User: A single tryptophan stands out on a helix of my target, a DUF2383 domain-containing protein from Bacillota. What suits that surface?

Target: MISYAEQELLETIVKNTSRSLQDIYTVLGKVYDDELALDLNIQAAGYSGIKEKAANCLFETGNVPPLLGVMERAKRWGMLQAKTALNVNTGYMANMLAKEERLRRSDMQKATQKLEICGKESETIAQEFLNLEEKNIRILQNYCRKKEKKSAKNG

Starting minibinder: MSKKEIIKRIARIVKIFIDEINEEGDGEFAKYSIEEKIEFLEWLAELLYEIIEKYGVDPDDLVDAIGDVLIEAFGSEKFVDVLRKYIKELEEE

This is the structural model for those sequences.
């Protein structure tokens, strides 16, 4: 049995991990840097694991995990494709993904703050997401620094 | 790459995701209220403005390049005019 607050938090986790997974898969085919491609696959595995945990908690309590709507999925795909239409530089793409993950980090932080009494598996999973976000954002930001150096050499 | 080719590539991407919304959503735009359609156009204007600024392309040329898919999706030429208005507003801030 879970509260409405716990259900809302779990649903937020499933939605945010789904968005992270979609963003990664949308751009992965444009990533030519093998190190970034590997890191993105590792990140996707992390988000998938967290999504599975949150979805299982919802299933066990008789709830159906949420899906992203067609319009949101298409808009997200289109935004990423349009922004990378002529620029697939590793640092640029990493920065673009990091920006999206910072928005999801902020969204998850707000969700945990609104739920005053959560203190259960749902809060643990939310903290796992936030810890993963800190690690993943830092990794992506490192590519922004590497991109700047590589651009100077390629001139 | 010429600004004309940039517009062509961006317009193709926009046409693809608008078509995907309609096709996968079984006529998704027809199901939305006028307010929801306007919210989509506001979002699209912000996306296109960012592209216009980054690549320096003519806003009217870009909107014209996607006009047919907008008319098909929304059922009226007036929505193209709304999009053009929103982009001009972003340019003038």
């Amino acid at each position: 049995m879970i509260s409405y607050a716990e259900q809302e938090l779990l649903e937020t986790i499933v939605k945010n991990t789904s968005r992270s997974l979609q963003d990664i898969y949308t751009v992965l085919g444009k990533v030519y840097d093998d190190e970034l491609a590997l890191d993105l696959n590792i990140q996707a595995a992390g988000y998938s694991g967290i999504k599975e945990k949150a979805a299982n908690c919802l299933f066990e309590t008789g709830n159906v995990p949420p899906l992203l709507g067609v319009m949101e999925r298409a808009k997200r795909w289109g935004m990423l494709q349009a922004k990378t239409a002529l620029n697939v530089n590793t640092g640029y793409m990493a920065n673009m993904l990091a920006k999206e993950e910072r928005l999801r980090r902020s969204d998850m932080q707000k969700a945990t703050q609104k739920l005053e009494i959560c203190g259960k598996e749902s809060e643990t999973i939310a903290q796992e997401f936030l810890n993963l976000e800190e690690k993943n954002i830092r990794i992506l930001q490192n590519y922004c620094r590497k991109k700047e150096k590589k651009s100077a050499k390629n001139g | 790459m010429s600004k004309k080719e940039i517009i062509k590539r961006i317009a193709r991407i926009v046409k693809i995701f608008i078509d995907e919304i309609n096709e996968e959503g079984d006529g998704e735009f027809a199901k939305y209220s006028i307010e929801e359609k306007i919210e989509f156009l506001e979002w699209l204007a912000e996306l296109l403005y960012e592209i216009i600024e980054k690549y320096g392309v003519d806003p009217d040329d870009l909107v014209d390049a996607i006009g047919d898919v907008l008319i098909e999706a929304f059922g009226s030429e007036k929505f193209v005019d709304v999009l053009r208005k929103y982009i001009k507003e972003l340019e003038e801030e």

Advisor: That tryptophan, W77, belongs to a mostly helical site running from V70 to Y92. Every structure and every effect on binding discussed here is computed, with none measured.

User: I'll give binder residues first, then their target partners. Take F17T, F40I, L47F and Y55A. In helix 1, F17 rests against A74, W77 and G78. In helix 2, F40 meets M71 and K75, L47 meets M79, A82 and K83, and Y55 meets L86.

Advisor: This mutant comes out far behind the starting design in the prediction, with no reliable placement on the target. Removing three aromatic rings probably costs too much hydrophobic contact.

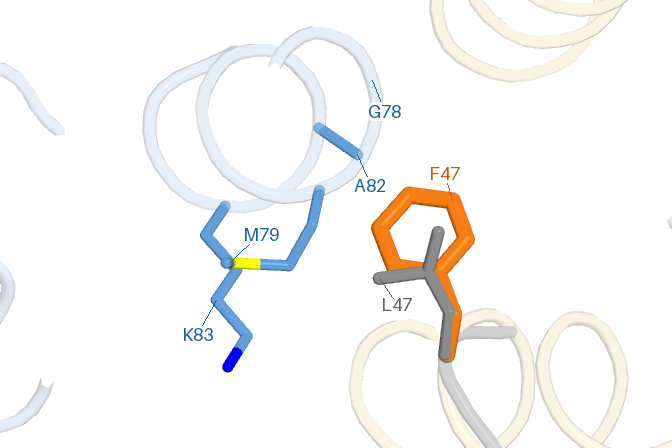
L47F near target G78, M79, A82 and K83, overlaid on the earlier pose, with the old side chain gray, the new orange and the target blue. In every panel, a dashed line is a polar contact in that particular model; the description keeps to bonds found in a majority of the models.

User: What about E28V and E50A? Loop residue E28 has no stable partner, while E50 in helix 2 forms a salt bridge with K83.

Advisor: The pair is predicted to be severely damaging, leaving the pose uncertain. Alanine cannot pair with lysine's positive charge, which makes E50A the likelier cause, though E28V could disturb the loop.

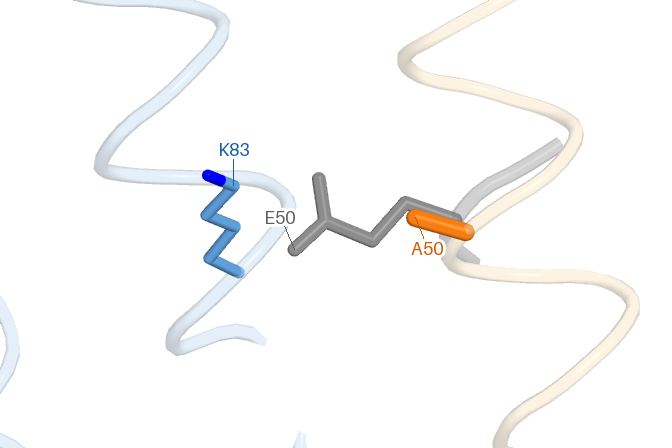
E50A beside target K83, overlaid on the earlier pose.

User: And M1P, E20R, E28D and Y32D? Loop residues M1 and Y32 touch L86 and M71, E20 in helix 1 grazes V70, and E28 is free.

Advisor: It ranks lower. P1 keeps L86, R20 reaches W77 and D28 stays free, but D32 only brushes M71. A short, charged side chain is probably poor cover for methionine.

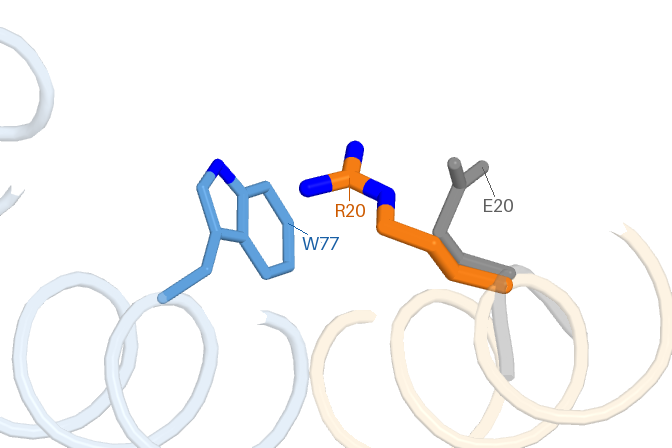
E20R with target W77.

User: Try F17N, E24K, F40M and L47G. E24 in helix 1 touches V70 and pairs with R73; the others hold the hydrophobic contacts described earlier.

Advisor: The prediction is strongly deleterious, with no dependable pose. Lysine could repel R73, and glycine both removes leucine's contacts and tends to destabilize helices.

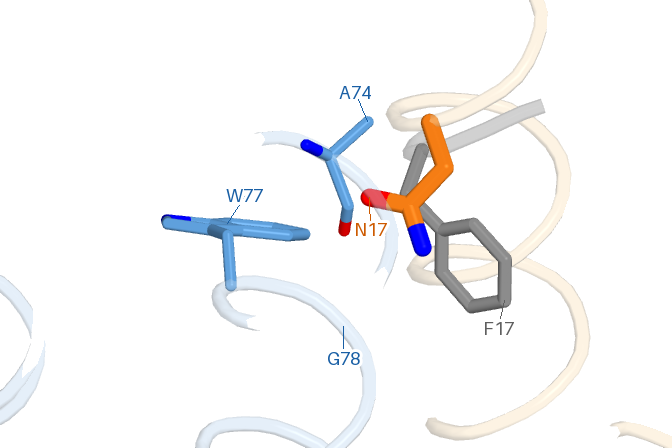
F17N near target A74, W77 and G78, overlaid on the earlier pose.

User: How do I6V, I10W, L47F and K54L fare? In helix 1, I6 touches L86 and I10 touches A82. In helix 2, L47 covers M79, A82 and K83, and K54 skims N87 and Y92.

Advisor: They rank far lower, and the binder sits differently. F47 now meets W77, while V6, W10 and L54 have no lasting contacts. Two large rings may not fit where aliphatic side chains flanked A82.

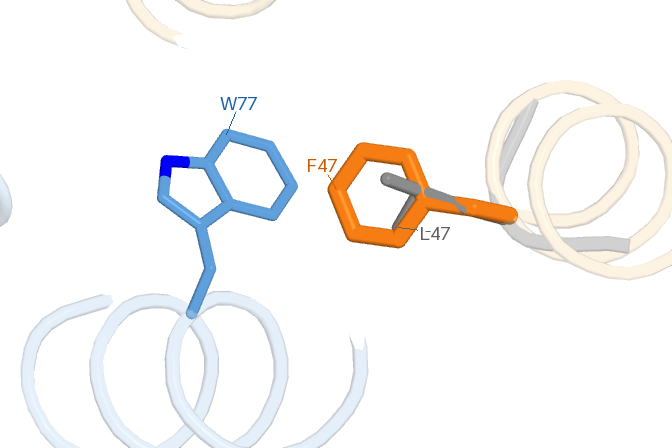
L47F with target W77, the old binder overlaid on the new pose.

User: Consider F17L, I21G, Y32F and I51L. F17 lies by W77, I21 in helix 1 covers M71 and A74, Y32 touches M71, and I51 in helix 2 grazes A82.

Advisor: This mutant falls well behind, and its placement is unresolved. Three substitutions are fairly conservative, so I suspect I21G, which strips cover from M71 and A74.

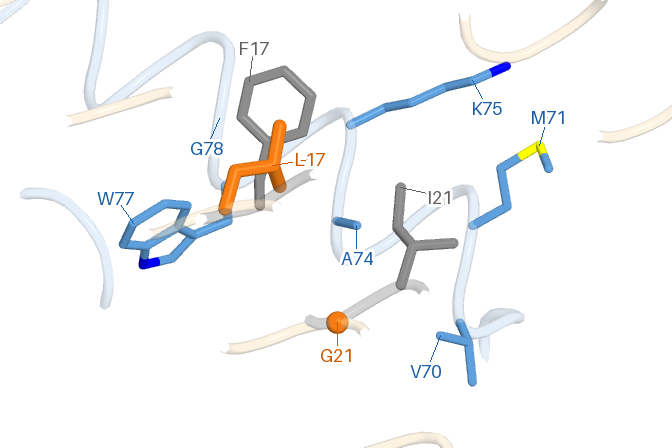
F17L and I21G near target V70, M71, A74, K75, W77 and G78.

User: What of just I10L and I21L, where the isoleucines contact A82, and M71 and A74, respectively?

Advisor: They are predicted to be very damaging, with no trustworthy pose. Leucine is similarly hydrophobic but branches farther from the backbone, so shape may matter at one or both positions.

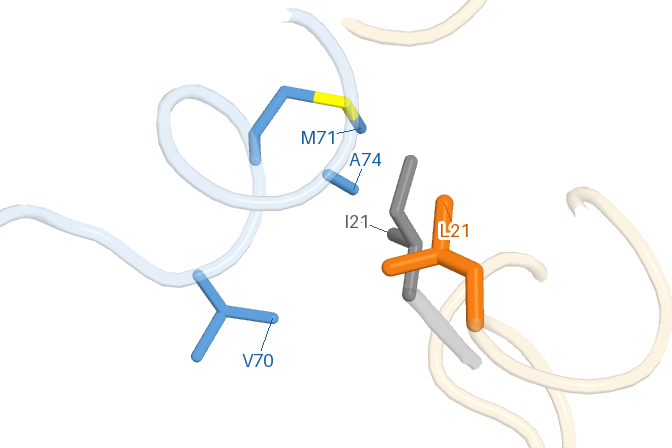
I21L near target V70, M71 and A74.

User: Suppose we combine I16E, F17S, E20F and K54E. I16 in helix 1 touches W77, F17 spans A74, W77 and G78, E20 grazes V70, and K54 skims N87 and Y92.

Advisor: That comes out ahead in the prediction and becomes the working design, carrying all four substitutions forward. F20 lies against V70, R73 and A74, S17 only brushes its old partners, E16 keeps W77, and E54 remains peripheral. I10 and I51 gain L86 and I13 gains G78, while R9 stops leaning on L86 and the E24–R73 salt bridge disappears. Moving the ring one helical turn may let the helices settle closer, though no substitution earns credit alone.

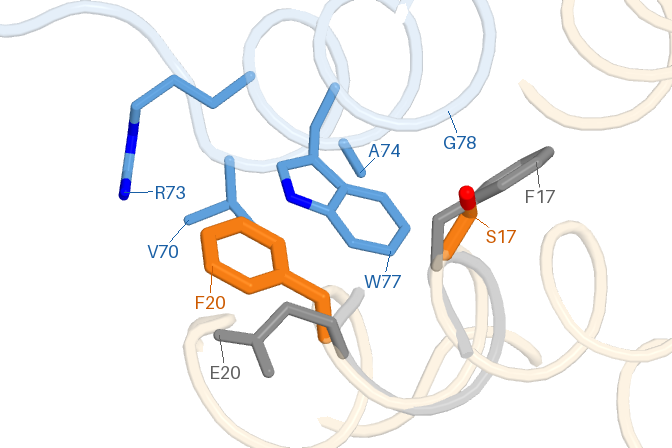
F17S and E20F with target V70, R73, A74, W77 and G78.

User: From there, what about F29H, F40M, L47F and E50S? Loop residue F29 touches M71, F40 touches M71 and K75, L47 covers M79 and A82, and E50 pairs with K83.

Advisor: It ranks far below the working design and has no credible pose. Thinner hydrophobic cover for M71 and a missing salt bridge could both contribute.

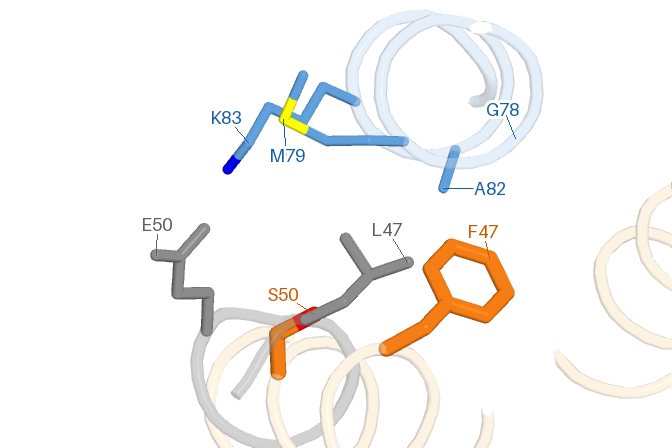
L47F and E50S near target G78, M79, A82 and K83.

User: And S17R with L47A? S17 lightly contacts A74, W77 and G78; L47 sits on M79 and A82.

Advisor: The predicted damage is large, and the complex is uncertain. Arginine may crowd the surface near G78, while alanine probably leaves a gap beside M79.

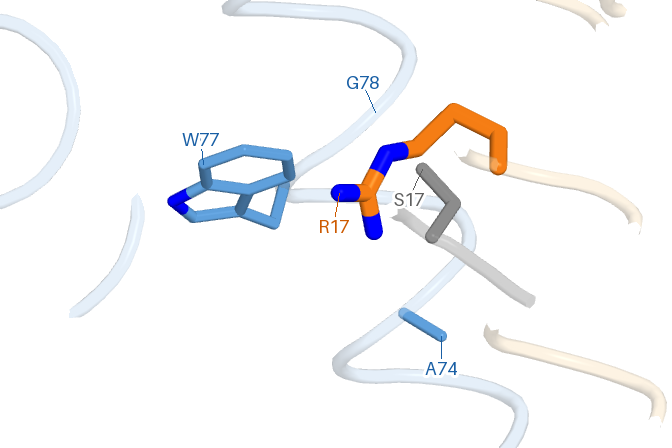
S17R near target A74, W77 and G78.

User: Take F20G, L47Q, E54Y and Y55M. F20 covers V70, R73 and A74, L47 covers M79 and A82, E54 skims N87 and Y92, and Y55 touches L86.

Advisor: This combination is predicted to be highly deleterious, without a settled pose. Losing the ring at 20 and putting a polar amide at 47 plausibly weakens both helices' grip.

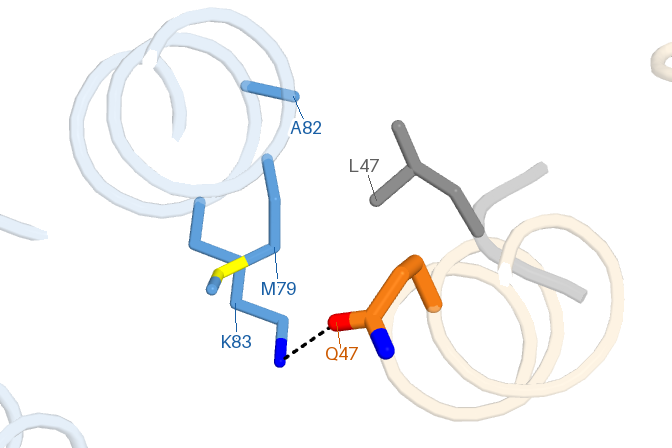
L47Q near target M79, A82 and K83.

User: How about R9K, E24L, Y32Q and I51V? R9 in helix 1 hydrogen-bonds to the A85 backbone, E24 grazes V70, Y32 touches M71, and I51 touches L86.

Advisor: It ranks much lower. Yet K9 keeps the hydrogen bond, Q32 and V51 keep their partners, L24 rests on V70, and F20 gains W77. The contacts don't explain this result.

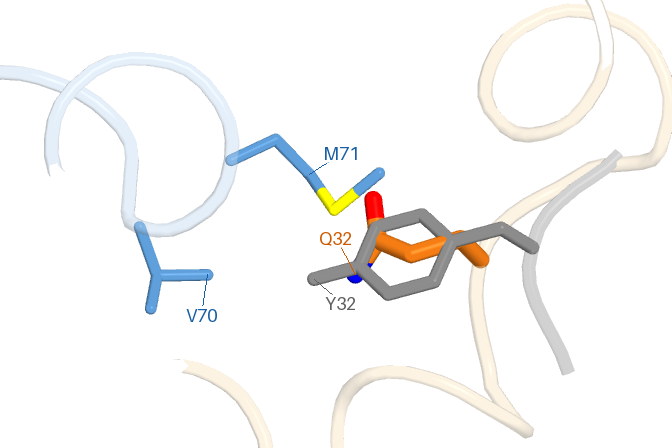
Y32Q with target V70 and M71.

User: What happens with E16Y, L47Y, E50G and Y55M? The old residues meet W77, M79 and A82, K83, and L86, respectively.

Advisor: The mutant trails by a wide margin in the prediction, and cannot be placed reliably. Tyrosine may be too bulky at 47, and glycine removes the charge facing K83.

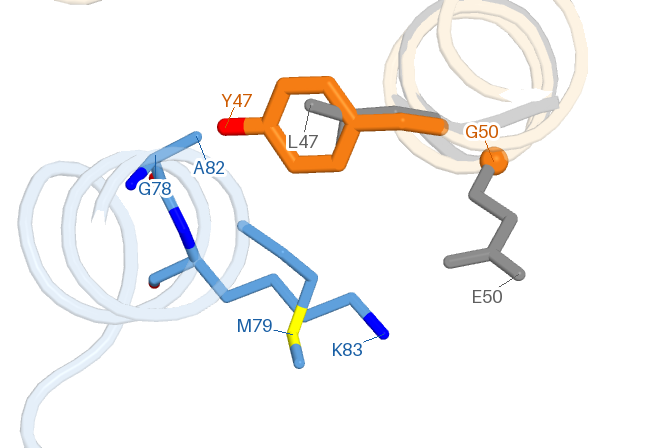
L47Y and E50G near target G78, M79, A82 and K83, overlaid on the earlier pose.

User: And F40W with E54P? F40 touches M71 and K75, while E54 skims N87 and Y92.

Advisor: This pair ranks lower. W40 keeps both partners, but P54 has none. F20 gains W77, I51 gains A82 and E24 pairs with R73 again, while I10 loses L86 and F29 loses M71. The larger ring may displace F29, or proline may distort helix 2.

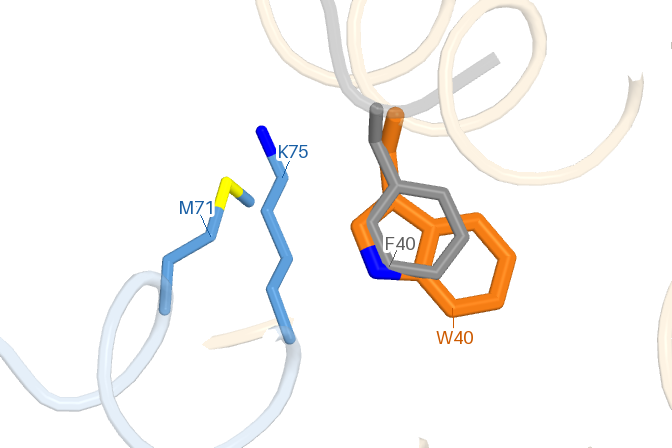
F40W with target M71 and K75.

User: Consider F20L, G25R, F29L and I51T. F20 covers V70, R73 and A74, loop residue G25 grazes V70, F29 touches M71, and I51 touches L86.

Advisor: They come out far behind in the prediction. L20 shifts to A74 and W77, L29 hardly reaches M71, and R25 and T51 lack steady partners. I10 loses L86 and L47 loses M79. That lost hydrophobic contact probably outweighs the gains: R9 against A85, an S17 hydrogen bond to the A74 backbone, and the E24–R73 salt bridge.

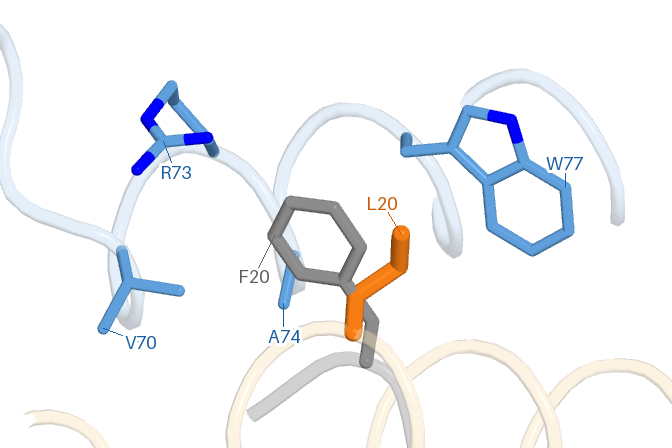
F20L with target V70, R73, A74 and W77.

User: What about I13V and V69T? I13 in helix 1 touches G78, Q81 and A82; V69 in helix 3 has no stable target contact.

Advisor: They are predicted to be beneficial, and both enter the working design. V13 keeps all three partners and T69 stays off the interface, while R9 now leans on A85 and L86 and F20 adds W77. The shorter valine may let helix 1 sit closer, although an indirect effect of T69 remains possible.

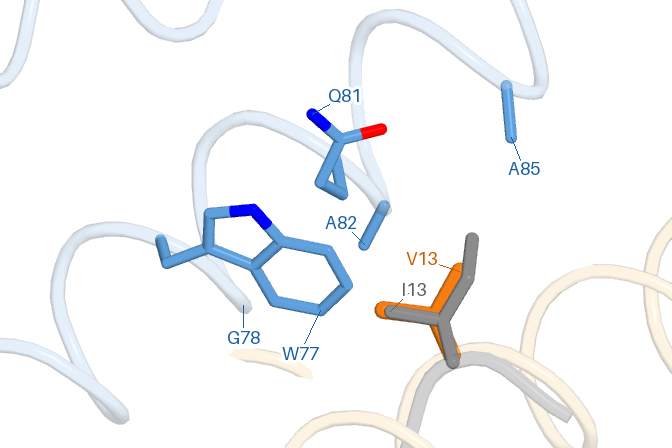
I13V with target W77, G78, Q81, A82 and A85.

User: So which design is best, and what does this target want?

Advisor: The best carries I13V, I16E, F17S, E20F, K54E and V69T. It ranks far above the start, with a confidently predicted interface.

Final design: MSKKEIIKRIARVVKESIDFINEEGDGEFAKYSIEEKIEFLEWLAELLYEIIEEYGVDPDDLVDAIGDTLIEAFGSEKFVDVLRKYIKELEEE

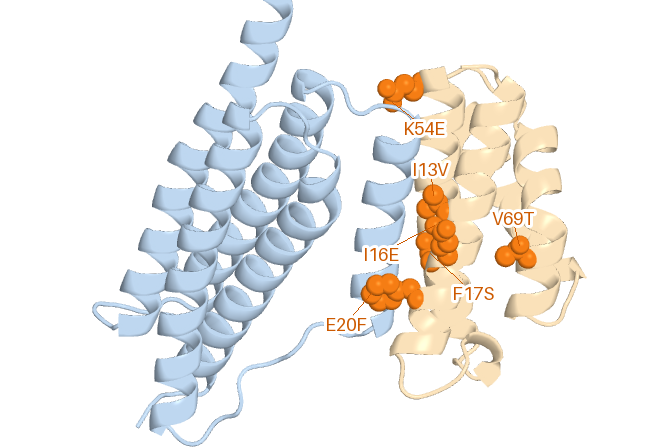
The final complex, target pale blue and binder pale orange, with side chains that differ from the start as orange spheres.

The predictions favor hydrophobic cover along the target helix, though combined substitutions leave individual preferences tentative. The binder's F20 spans V70, R73, A74 and W77, while I21 and the rings of F29, Y32 and F40 surround target M71. Compact binder residues, V13 and S17, suit the surface around target G78, with the serine favored in the company of F20. Binder W43, never varied, covers K75 and M79, and L47 fits M79 and A82. Target L86 gathers the binder's M1, I6, R9, I10, I51 and Y55. For polar contacts, the predictions favor an acid at binder position 50 facing K83 and a hydrogen-bond donor at 9 for the A85 backbone.

They disfavor combinations that replace L47, remove the charge at 50, alter I10 or I21, shrink F20, or thin the aromatic cover on the target's M71.